Designing a minibinder against a Parasedimentitalea marina cysteine hydrolase

A tryptophan, set in a helix beside an aspartate and a histidine, is the most distinctive residue of this site on a cysteine hydrolase from Parasedimentitalea marina. The binder is a 66-residue miniprotein. Nothing here is measured: all structures and effects on binding are computational predictions.

Target sequence: MLSLVLRCLLAQPKHRDLRLAYSTHMYTPQDFDNWESLNGIDKVMFDNKMFAQGTWGHDYHPELRPDDNTIVMNPHKGLSNFWSGDAAIQLRQYGIETVIMYGMSANMCVESHARDAIENGFDVMLVADATAAAGDAAHDAAMTNFEFLAHEVVTTEQVMKRLREAKAGE

Starting binder: NFVILRLYGLDEYLTIYMSSGKFNLSMEGILKVMERLKDEKVQEKLRTMTLDEVAEYIEEIVKEVQ

Modelled complex:
């Protein structure tokens, strides 16, 4: 069901034309000690020591561990790897044109990455049923915005169908 | 060419749970679950689970903190 959907998304990138990419988040002690302009979600993240180096989020589940064909981006700060990380250069150097996005939070990191990807000339496909946010209102707001932002808003089933059709054409 | 970009907005296992299309936790709920997940014994257990088992385990934690 839900876990099957996630597993299918992550199991399909065995095709040479389909790669996984991981965008992760990390703050260092220097960040926590010295950042002064904490607005909104930044203040929440800092007050709660979220994404602190060495404390979590860096040891992948075995089924999701990156392999030699996975693009592992540098951990970003704030809401987008396009600003504080290497997302743009990585995706361009791998010849990526379309970014299929999922994860969280739909109205924060996901939306920020999508807006930045669009401004960098990438097409964005949002996998709506594979996103979540802090509260239903936040998720609904994000989905409304993606109707105007994304090249396409799709379901996991629609993505899986496209992947099966591409594999069959091999 | 295209890429499937996974966005980590939280801990690995909470991201797995929430991005599976479950209804969304409040910010307070998220913070409480993340505190429970900092325990290395919990992390070790989760690493041995299938993705389905991870989702069920996190669901139980969610029920406990709400």
């Amino acid at each position: 069901m839900l876990s099957l959907v996630l597993r299918c998304l992550l199991a399909q990138p065995k095709h040479r034309d389909l790669r996984l990419a991981y965008s992760t988040h990390m703050y260092t002690p220097q960040d926590f000690d010295n950042w002064e302009s904490l607005n909104g979600i930044d203040k929440v993240m800092f007050d709660n020591k979220m994404f602190a180096q060495g404390t979590w989020g860096h040891d992948y589940h075995p089924e999701l561990r990156p392999d030699d064909n996975t693009i592992v981006m540098n951990p970003h700060k704030g809401l987008s790897n396009f600003w504080s990380g290497d997302a743009a250069i990585q995706l361009r150097q791998y010849g990526i044109e379309t970014v299929i996005m999922y994860g969280m939070s739909a109205n924060m990191c996901v939306e920020s990455h999508a807006r930045d990807a669009i401004e960098n000339g990438f097409d964005v496909m949002l996998v709506a049923d594979a996103t979540a946010a802090a509260g239903d209102a936040a998720h609904d707001a994000a989905m409304t915005n993606f109707e105007f932002l994304a090249h396409e808003v799709v379901t996991t089933e629609q993505v899986m169908k496209r992947l099966r059709e591409a594999k069959a054409g091999e | 060419n295209f890429v499937i970009l996974r966005l980590y907005g939280l801990d690995e296992y909470l991201t797995i749970y929430m991005s599976s299309g479950k209804f969304n936790l409040s910010m307070e709920g998220i913070l409480k679950v993340m505190e429970r997940l900092k325990d290395e014994k919990v992390q070790e257990k989760l690493r041995t689970m299938t993705l389905d088992e991870v989702a069920e385990y996190i669901e139980e934690i969610v029920k406990e903190v709400q």

That tryptophan is target W56. The binder's first seven residues form a strand that pairs with target strands on both sides, around A21 and I100, while its helices and loops cover the surrounding surface. Each variant is built on and compared with the reference, meaning the best design so far.

Variant 1. The replacement is L to F at position 10, a binder loop residue that rests against target M104. It is predicted to be advantageous, and this variant becomes the reference. The phenylalanine keeps target M104 and also reaches M50. A broader hydrophobic side chain probably fills the space between these methionines better.

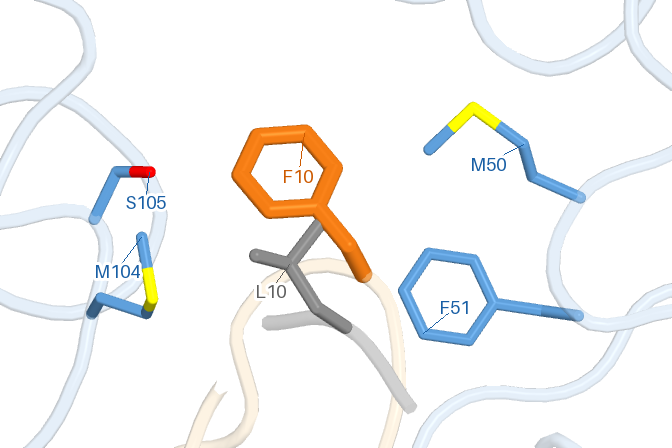
L to F at position 10 by target M50 and M104, with the old side chain gray, the new one orange and target residues blue. These views use one predicted model apiece and draw its polar contacts as dashes; the discussion ignores those that don't recur across predictions.

Variant 2. Three replacements come together: L to W at position 7, M to H at 27 and L to H at 31. Binder L7 packs against target V110 and H113 and makes backbone hydrogen bonds with Y102 and M104; M27 touches target A134, and L31 grazes V44, N48 and M50. Computed binding goes down sharply. The tryptophan lies against target S23, H25 and F51 instead, without the leucine's backbone bonds, and neither histidine finds a steady partner. Excess bulk in the strand and added polarity in the helix are both plausible causes.

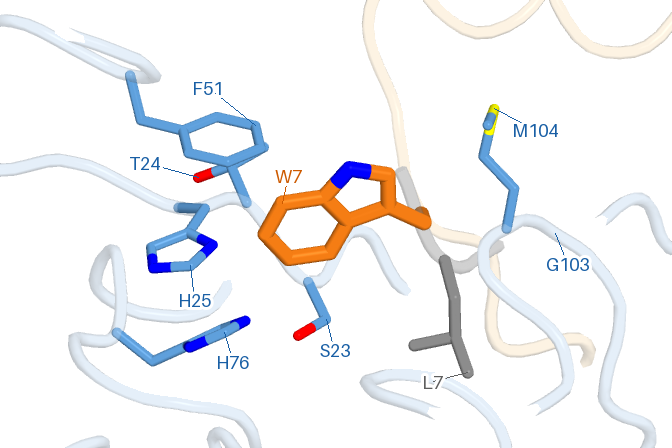
L to W at position 7, with target S23, H25, F51 and M104.

Variant 3. R to Y at position 6 alters a strand residue that lies against target Y22 and Y102, its backbone bonded to A21 and S23. The replacement is predicted to be damaging. The tyrosine keeps all this and adds target G103, but binder E12 and I16 lose their packing against target H61. The rigid ring may nudge the neighbouring helix.

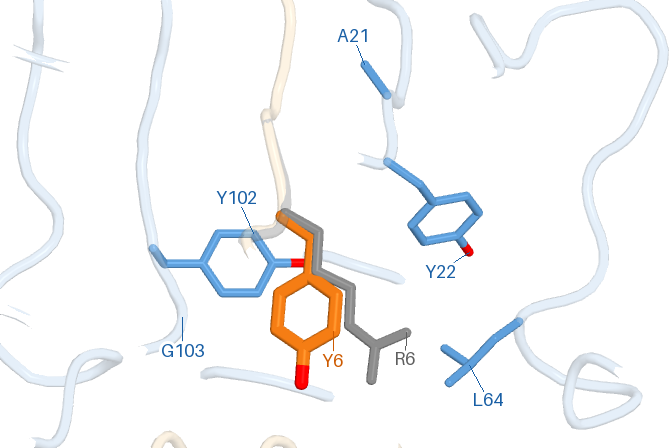
R to Y at position 6, with target Y22, Y102 and G103.

Variant 4. This variant combines V to I at position 3, R to Q at 6 and D to E at 52. Binder V3 sits among target L20, A21, I96 and V99, R6 lies against target Y22 and Y102, and D52 has a hydrogen bond to target S3 and a salt bridge with R7. Computed binding goes down. The isoleucine gives up target L20, the glutamine adds a hydrogen bond to Y102, and the longer glutamate loses both polar links. Packing against target H61 also thins, as in variant 3, so the blame cannot be assigned to one replacement.

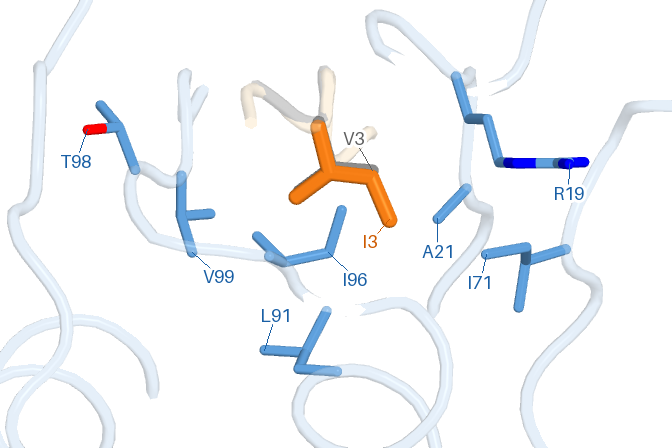
V to I at position 3, with target A21, L91, I96 and V99.

Variant 5. L to F at position 25 changes a loop residue whose only contact is a backbone hydrogen bond with target G135. The prediction is that it is damaging. The bond survives and the ring gains no partner. Small contacts shift elsewhere, but they do not clearly explain the result.

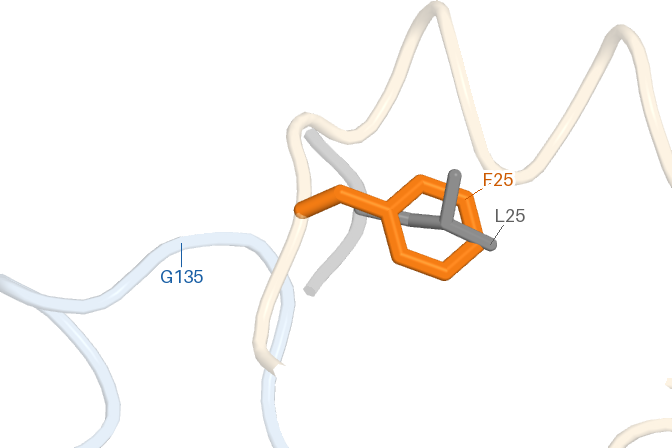
L to F at position 25, beside target G135.

Variant 6. The replacement is E to Y at position 12, where the glutamate touches target Y60 and H61 and hydrogen bonds to the H61 backbone. It is predicted to be tolerated, with no gain, so the reference stays. The tyrosine trades target H61 for W56 while keeping Y60. Aromatic packing may roughly offset the lost bond.

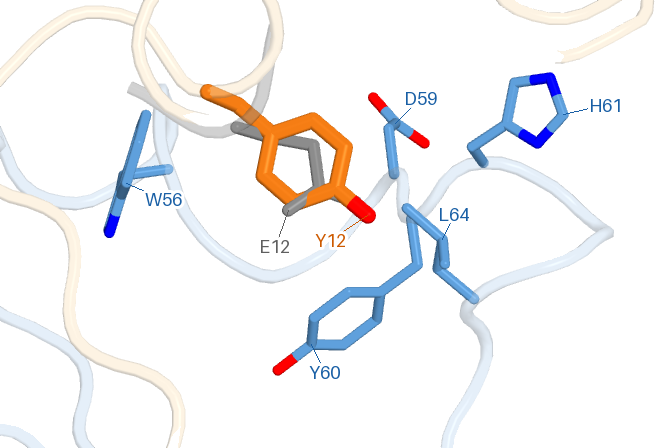
Y in place of E at position 12, with target W56, Y60 and H61.

Variant 7. Y to R at position 8 is paired with S to I at 19. Binder Y8 lies against target S23 and T24, while S19 has no steady contact. Computed binding goes up, and both replacements enter the reference. The arginine hydrogen bonds to the backbone of target G57 and D59, and its own backbone pairs with S23. The isoleucine packs against target G103, A130 and T131. A long donor suits backbone carbonyls and a hydrophobic group suits this surface of small residues, so either or both could be responsible.

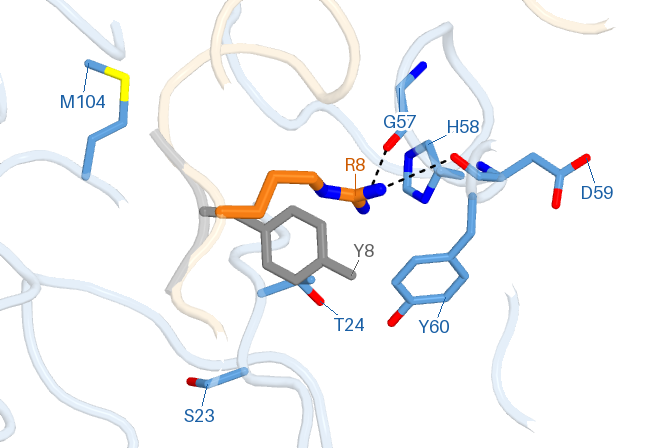
Y to R at position 8, with target S23, T24, G57 and D59.

Variant 8. The replacements are L to G at position 5, K to R at 38 and R to K at 47. Binder L5 nestles among target A21, M73, V99 and M101, with backbone bonds to I100 and Y102. Binder K38 touches target W56 and bonds to the N48 backbone, and R47 brushes D59 and P62. The set is predicted to be severely damaging. The glycine makes almost no contact, the new arginine keeps target N48 but loses W56, and the new lysine forms a salt bridge with D59. Glycine is the likeliest culprit, since it removes a hydrophobic anchor and favors strands poorly.

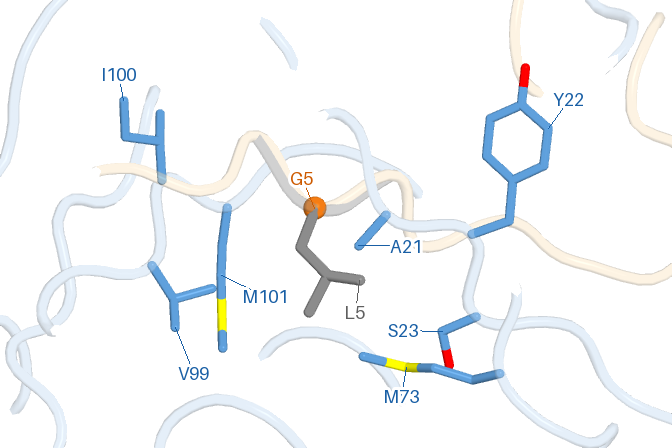
L to G at position 5, with target A21, M73, V99 and M101.

Variant 9. N to W at position 24 replaces a loop residue that hydrogen bonds to target A133, G135 and D136 and touches H139. Computed binding is about level, and the reference is unchanged. The tryptophan drops those bonds but spreads over target A132, G135, D136 and H139. Its larger surface apparently compensates.

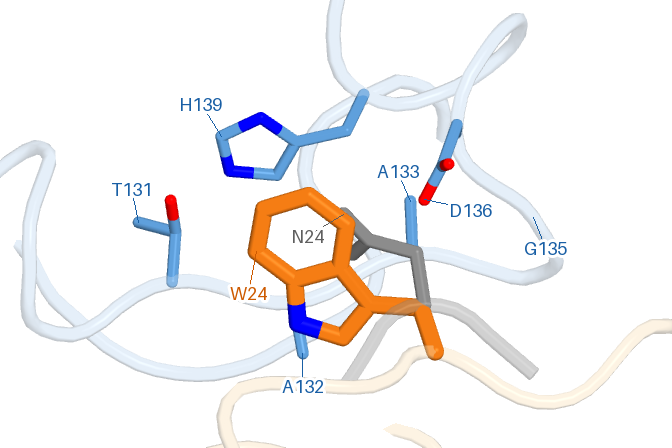
N to W at position 24, with target A132, G135, D136 and H139.

Variant 10. D to Y at position 11 comes with I to M at 16. Binder D11 hydrogen bonds to target W56, and I16 packs against target L6 and L64. Computed binding goes down steeply, and the binder settles in a shifted position. The tyrosine contacts target W56, G57 and D59 through H61, while the methionine ends up by M50 and F51. Binder L7 and R8 lose hydrogen bonds to the target, suggesting that the new contacts come at the cost of the original fit.

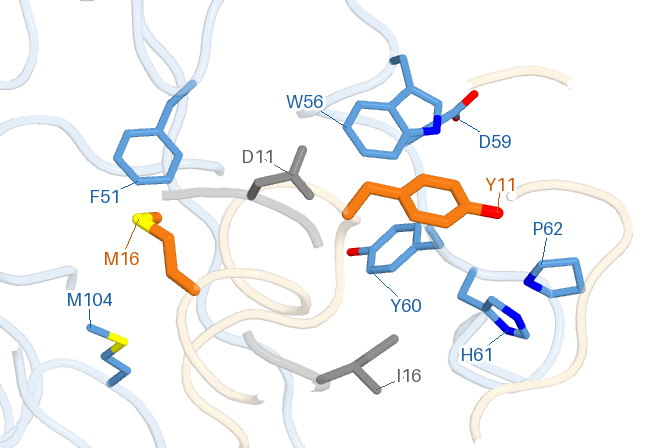
D to Y at position 11 and I to M at 16, the old binder overlaid on the new pose, with target F51, W56, D59 and H61.

Variant 11. This variant carries F to L at position 10, S to K at 20 and L to P at 31. Binder F10 spans target M50 and M104, S20 touches target S3, and L31 lies loosely near V44, N48 and M50. Together they are predicted to be damaging. The leucine touches target F51 and M104 but misses M50, the lysine meets L2, and the proline only skims N48. Undoing variant 1 probably contributes, and proline may also strain its helix.

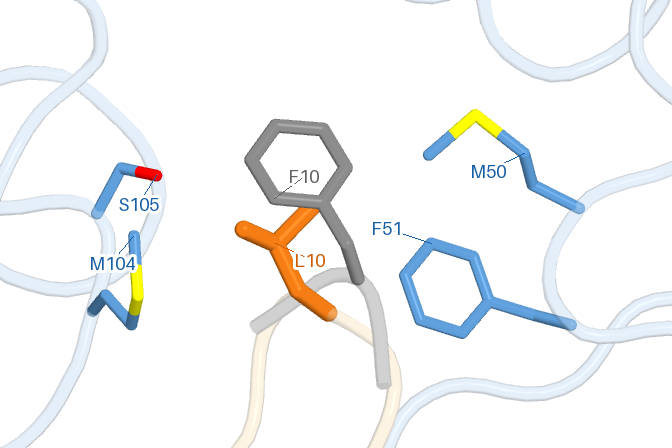
F to L at position 10, with target M50, F51 and M104.

Variant 12. I to F at position 4 is combined with G to S at 21. Binder I4 fits among target L9, L18, L20, I100 and Y102, while G21 has no lasting contact. A large drop in computed binding follows, along with a shift of the binder. The phenylalanine keeps the strand pairing but exchanges target L9 and L18 for V159 and L163; the serine hardly reaches A132 and A133. The ring may be too large for this pocket, although losing the glycine could also matter.

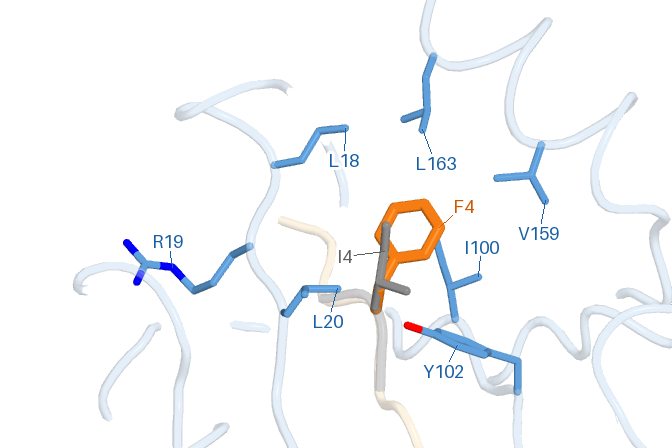
I to F at position 4, with target L18, L20, I100, V159 and L163.

Variant 13. The replacements are I to A at position 19, L to D at 25 and K to M at 38. Binder I19 covers target G103, A130 and T131, L25 pairs with the G135 backbone, and K38 touches W56 and bonds to N48. Computed binding goes down. The alanine loses nearly all its packing, the aspartate keeps the backbone bond, and the methionine retains target W56 but not N48. The result fits a useful role for binder I19 without isolating it.

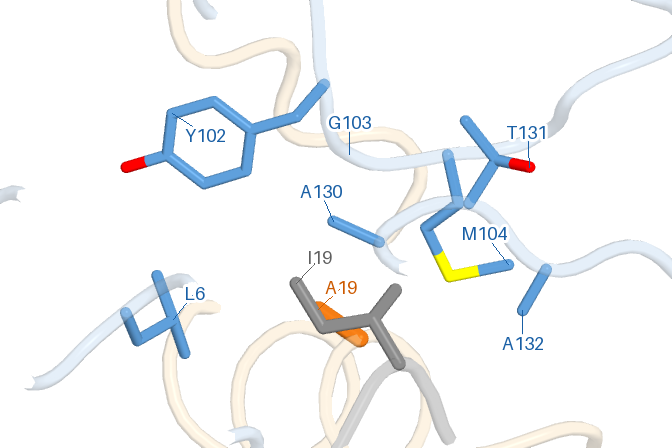
I to A at position 19, with target G103, A130 and T131.

Variant 14. V to L at position 3 joins L to N at 5 and L to K at 37. Binder V3 and L5 pack on either side of target A21 and V99 and pair with the strand around I100, while L37 only grazes target W56. The combination is predicted to be highly damaging. The new leucine takes up contacts typical of binder position 4, the asparagine touches only target Y102, and the lysine finds no steady partner. The strand appears to slip out of register, perhaps because a polar residue fits poorly in the pocket of position 5.

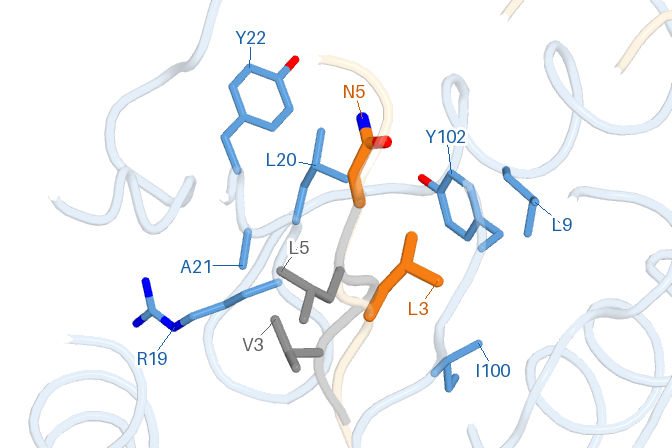
V to L at position 3 and L to N at 5, with target L20, A21, I100 and Y102.

Variant 15. R to K at position 47 changes a helix residue in faint contact with target D59 and P62. The replacement is predicted to be tolerated and is not carried forward. The lysine forms a salt bridge with target D59, to no net benefit. This suggests that the loss in variant 8 comes from its other replacements.

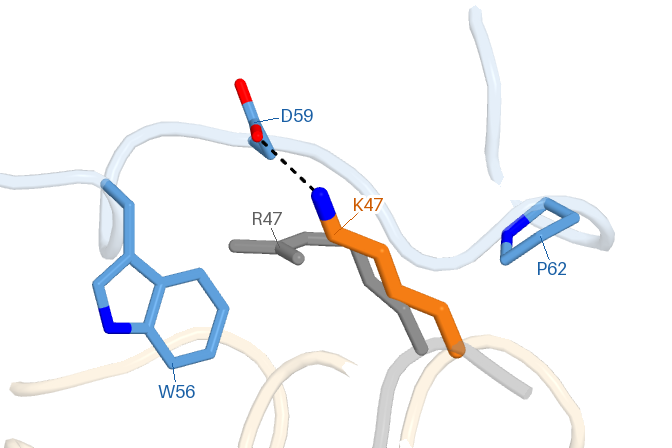
R to K at position 47, with target D59 and P62.

Variant 16. This variant has L to P at position 5, E to L at 12 and F to N at 23. Binder L5 packs and pairs in mid-strand, E12 bonds to the target H61 backbone, and F23 just reaches target A132. Computed binding goes far down, and the binder cannot be placed reliably, so new contacts are unknown. Proline lacks the backbone NH needed for strand pairing, making it the leading suspect.

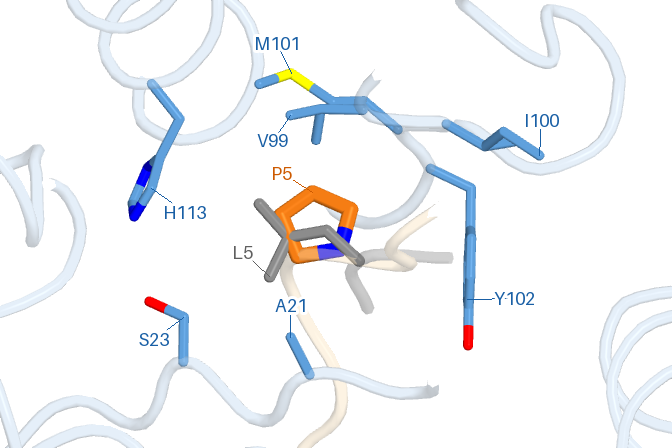
L to P at position 5, with target A21, V99, I100 and Y102.

Variant 17. K to Y at position 22 accompanies L to I at 51. Binder K22 touches target D129, while L51 packs against target L2, H61, E63 and L64 and bonds to E63 through its backbone. The pair is predicted to be severely damaging. No trustworthy binding arrangement emerges, so contacts cannot explain why. Isoleucine's branching may suit this helix position poorly, but the tyrosine could equally be responsible.

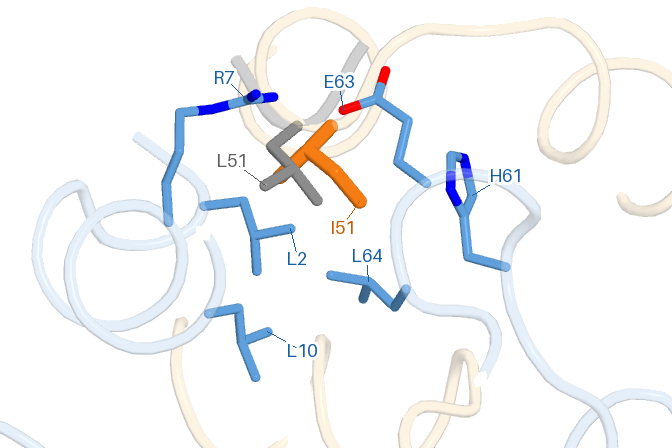
L to I at position 51, with target L2, H61, E63 and L64.

Variant 18. The replacement is F to M at position 2, which rests against target T98, I100 and L163. Computed binding hardly moves, and the reference stands. The methionine loses target L163 but gains backbone hydrogen bonds with D17 and R19, so an aromatic ring seems dispensable here.

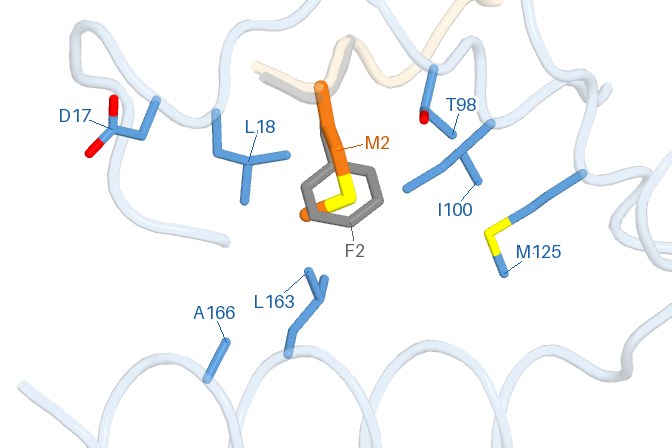
F to M at position 2, with target D17, T98, I100 and L163.

Variant 19. The replacements are F to I at position 2, M to F at 27 and Q to R at 43. Binder F2 touches target T98, I100 and L163, M27 touches target A134, and Q43 lies against W56. The set is predicted to be advantageous and becomes the reference. The isoleucine packs against target L18 and I100 and pairs with D17 and R19, and the phenylalanine adds V44. The arginine stays against target W56, bonds to its backbone and forms a salt bridge with D59. Any of these may help, though the same added strand pairing brings no net gain in variant 18.

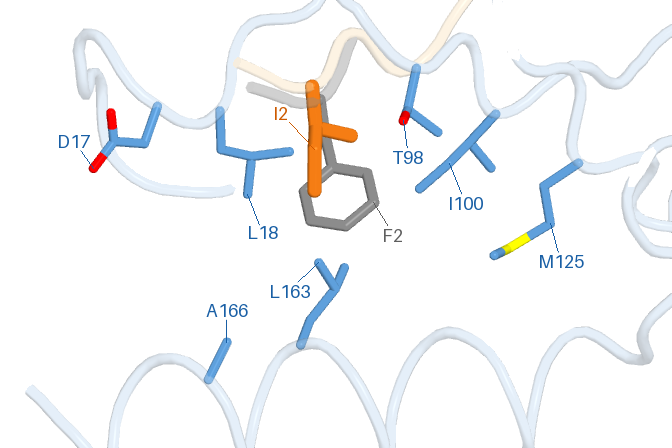
F to I at position 2, with target D17, L18 and I100.

Variant 19 is the best design overall, with computed binding far above that of the start. It carries I2, R8, F10, I19, F27 and R43.

Final binder: NIVILRLRGFDEYLTIYMISGKFNLSFEGILKVMERLKDEKVREKLRTMTLDEVAEYIEEIVKEVQ

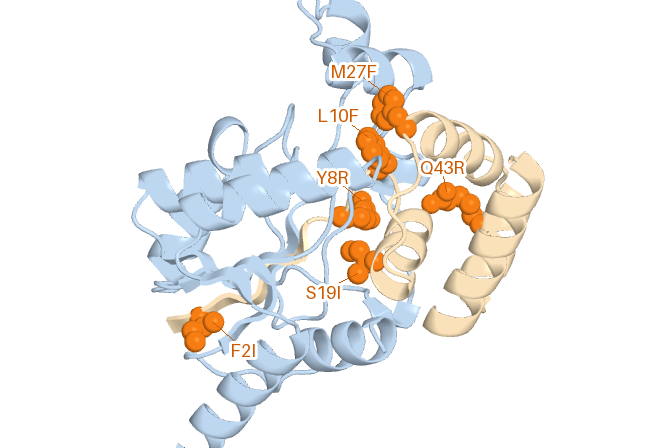
The final complex, with the target pale blue, the binder pale orange and side chains that differ from the start as orange spheres.

The predictions favor a binder built around a strand paired on both edges, with medium aliphatic side chains at V3, I4, L5 and L7 and a hydrophobic residue at position 2. Variants with aromatics at 4 or 7, or with glycine, asparagine or proline at 5, fare much worse, although each also carries other replacements. Arginine is preferred at position 6.

Beyond the strand, the clearest preference is phenylalanine at binder position 10, between target M50 and M104. The favored combinations also put hydrophobic bulk at 19 and 27, by target A130 and A134, and arginines at 8 and 43, where they meet the backbone and negative charge of the target stretch from W56 to D59. Binder positions 12, 24 and 47 accept the alternatives tried singly, whereas D11, I16, K22, L25, L51 and D52 are safest left alone. Above all, the predictions favor avoiding changes that win local contacts while loosening the strand or shifting the binder.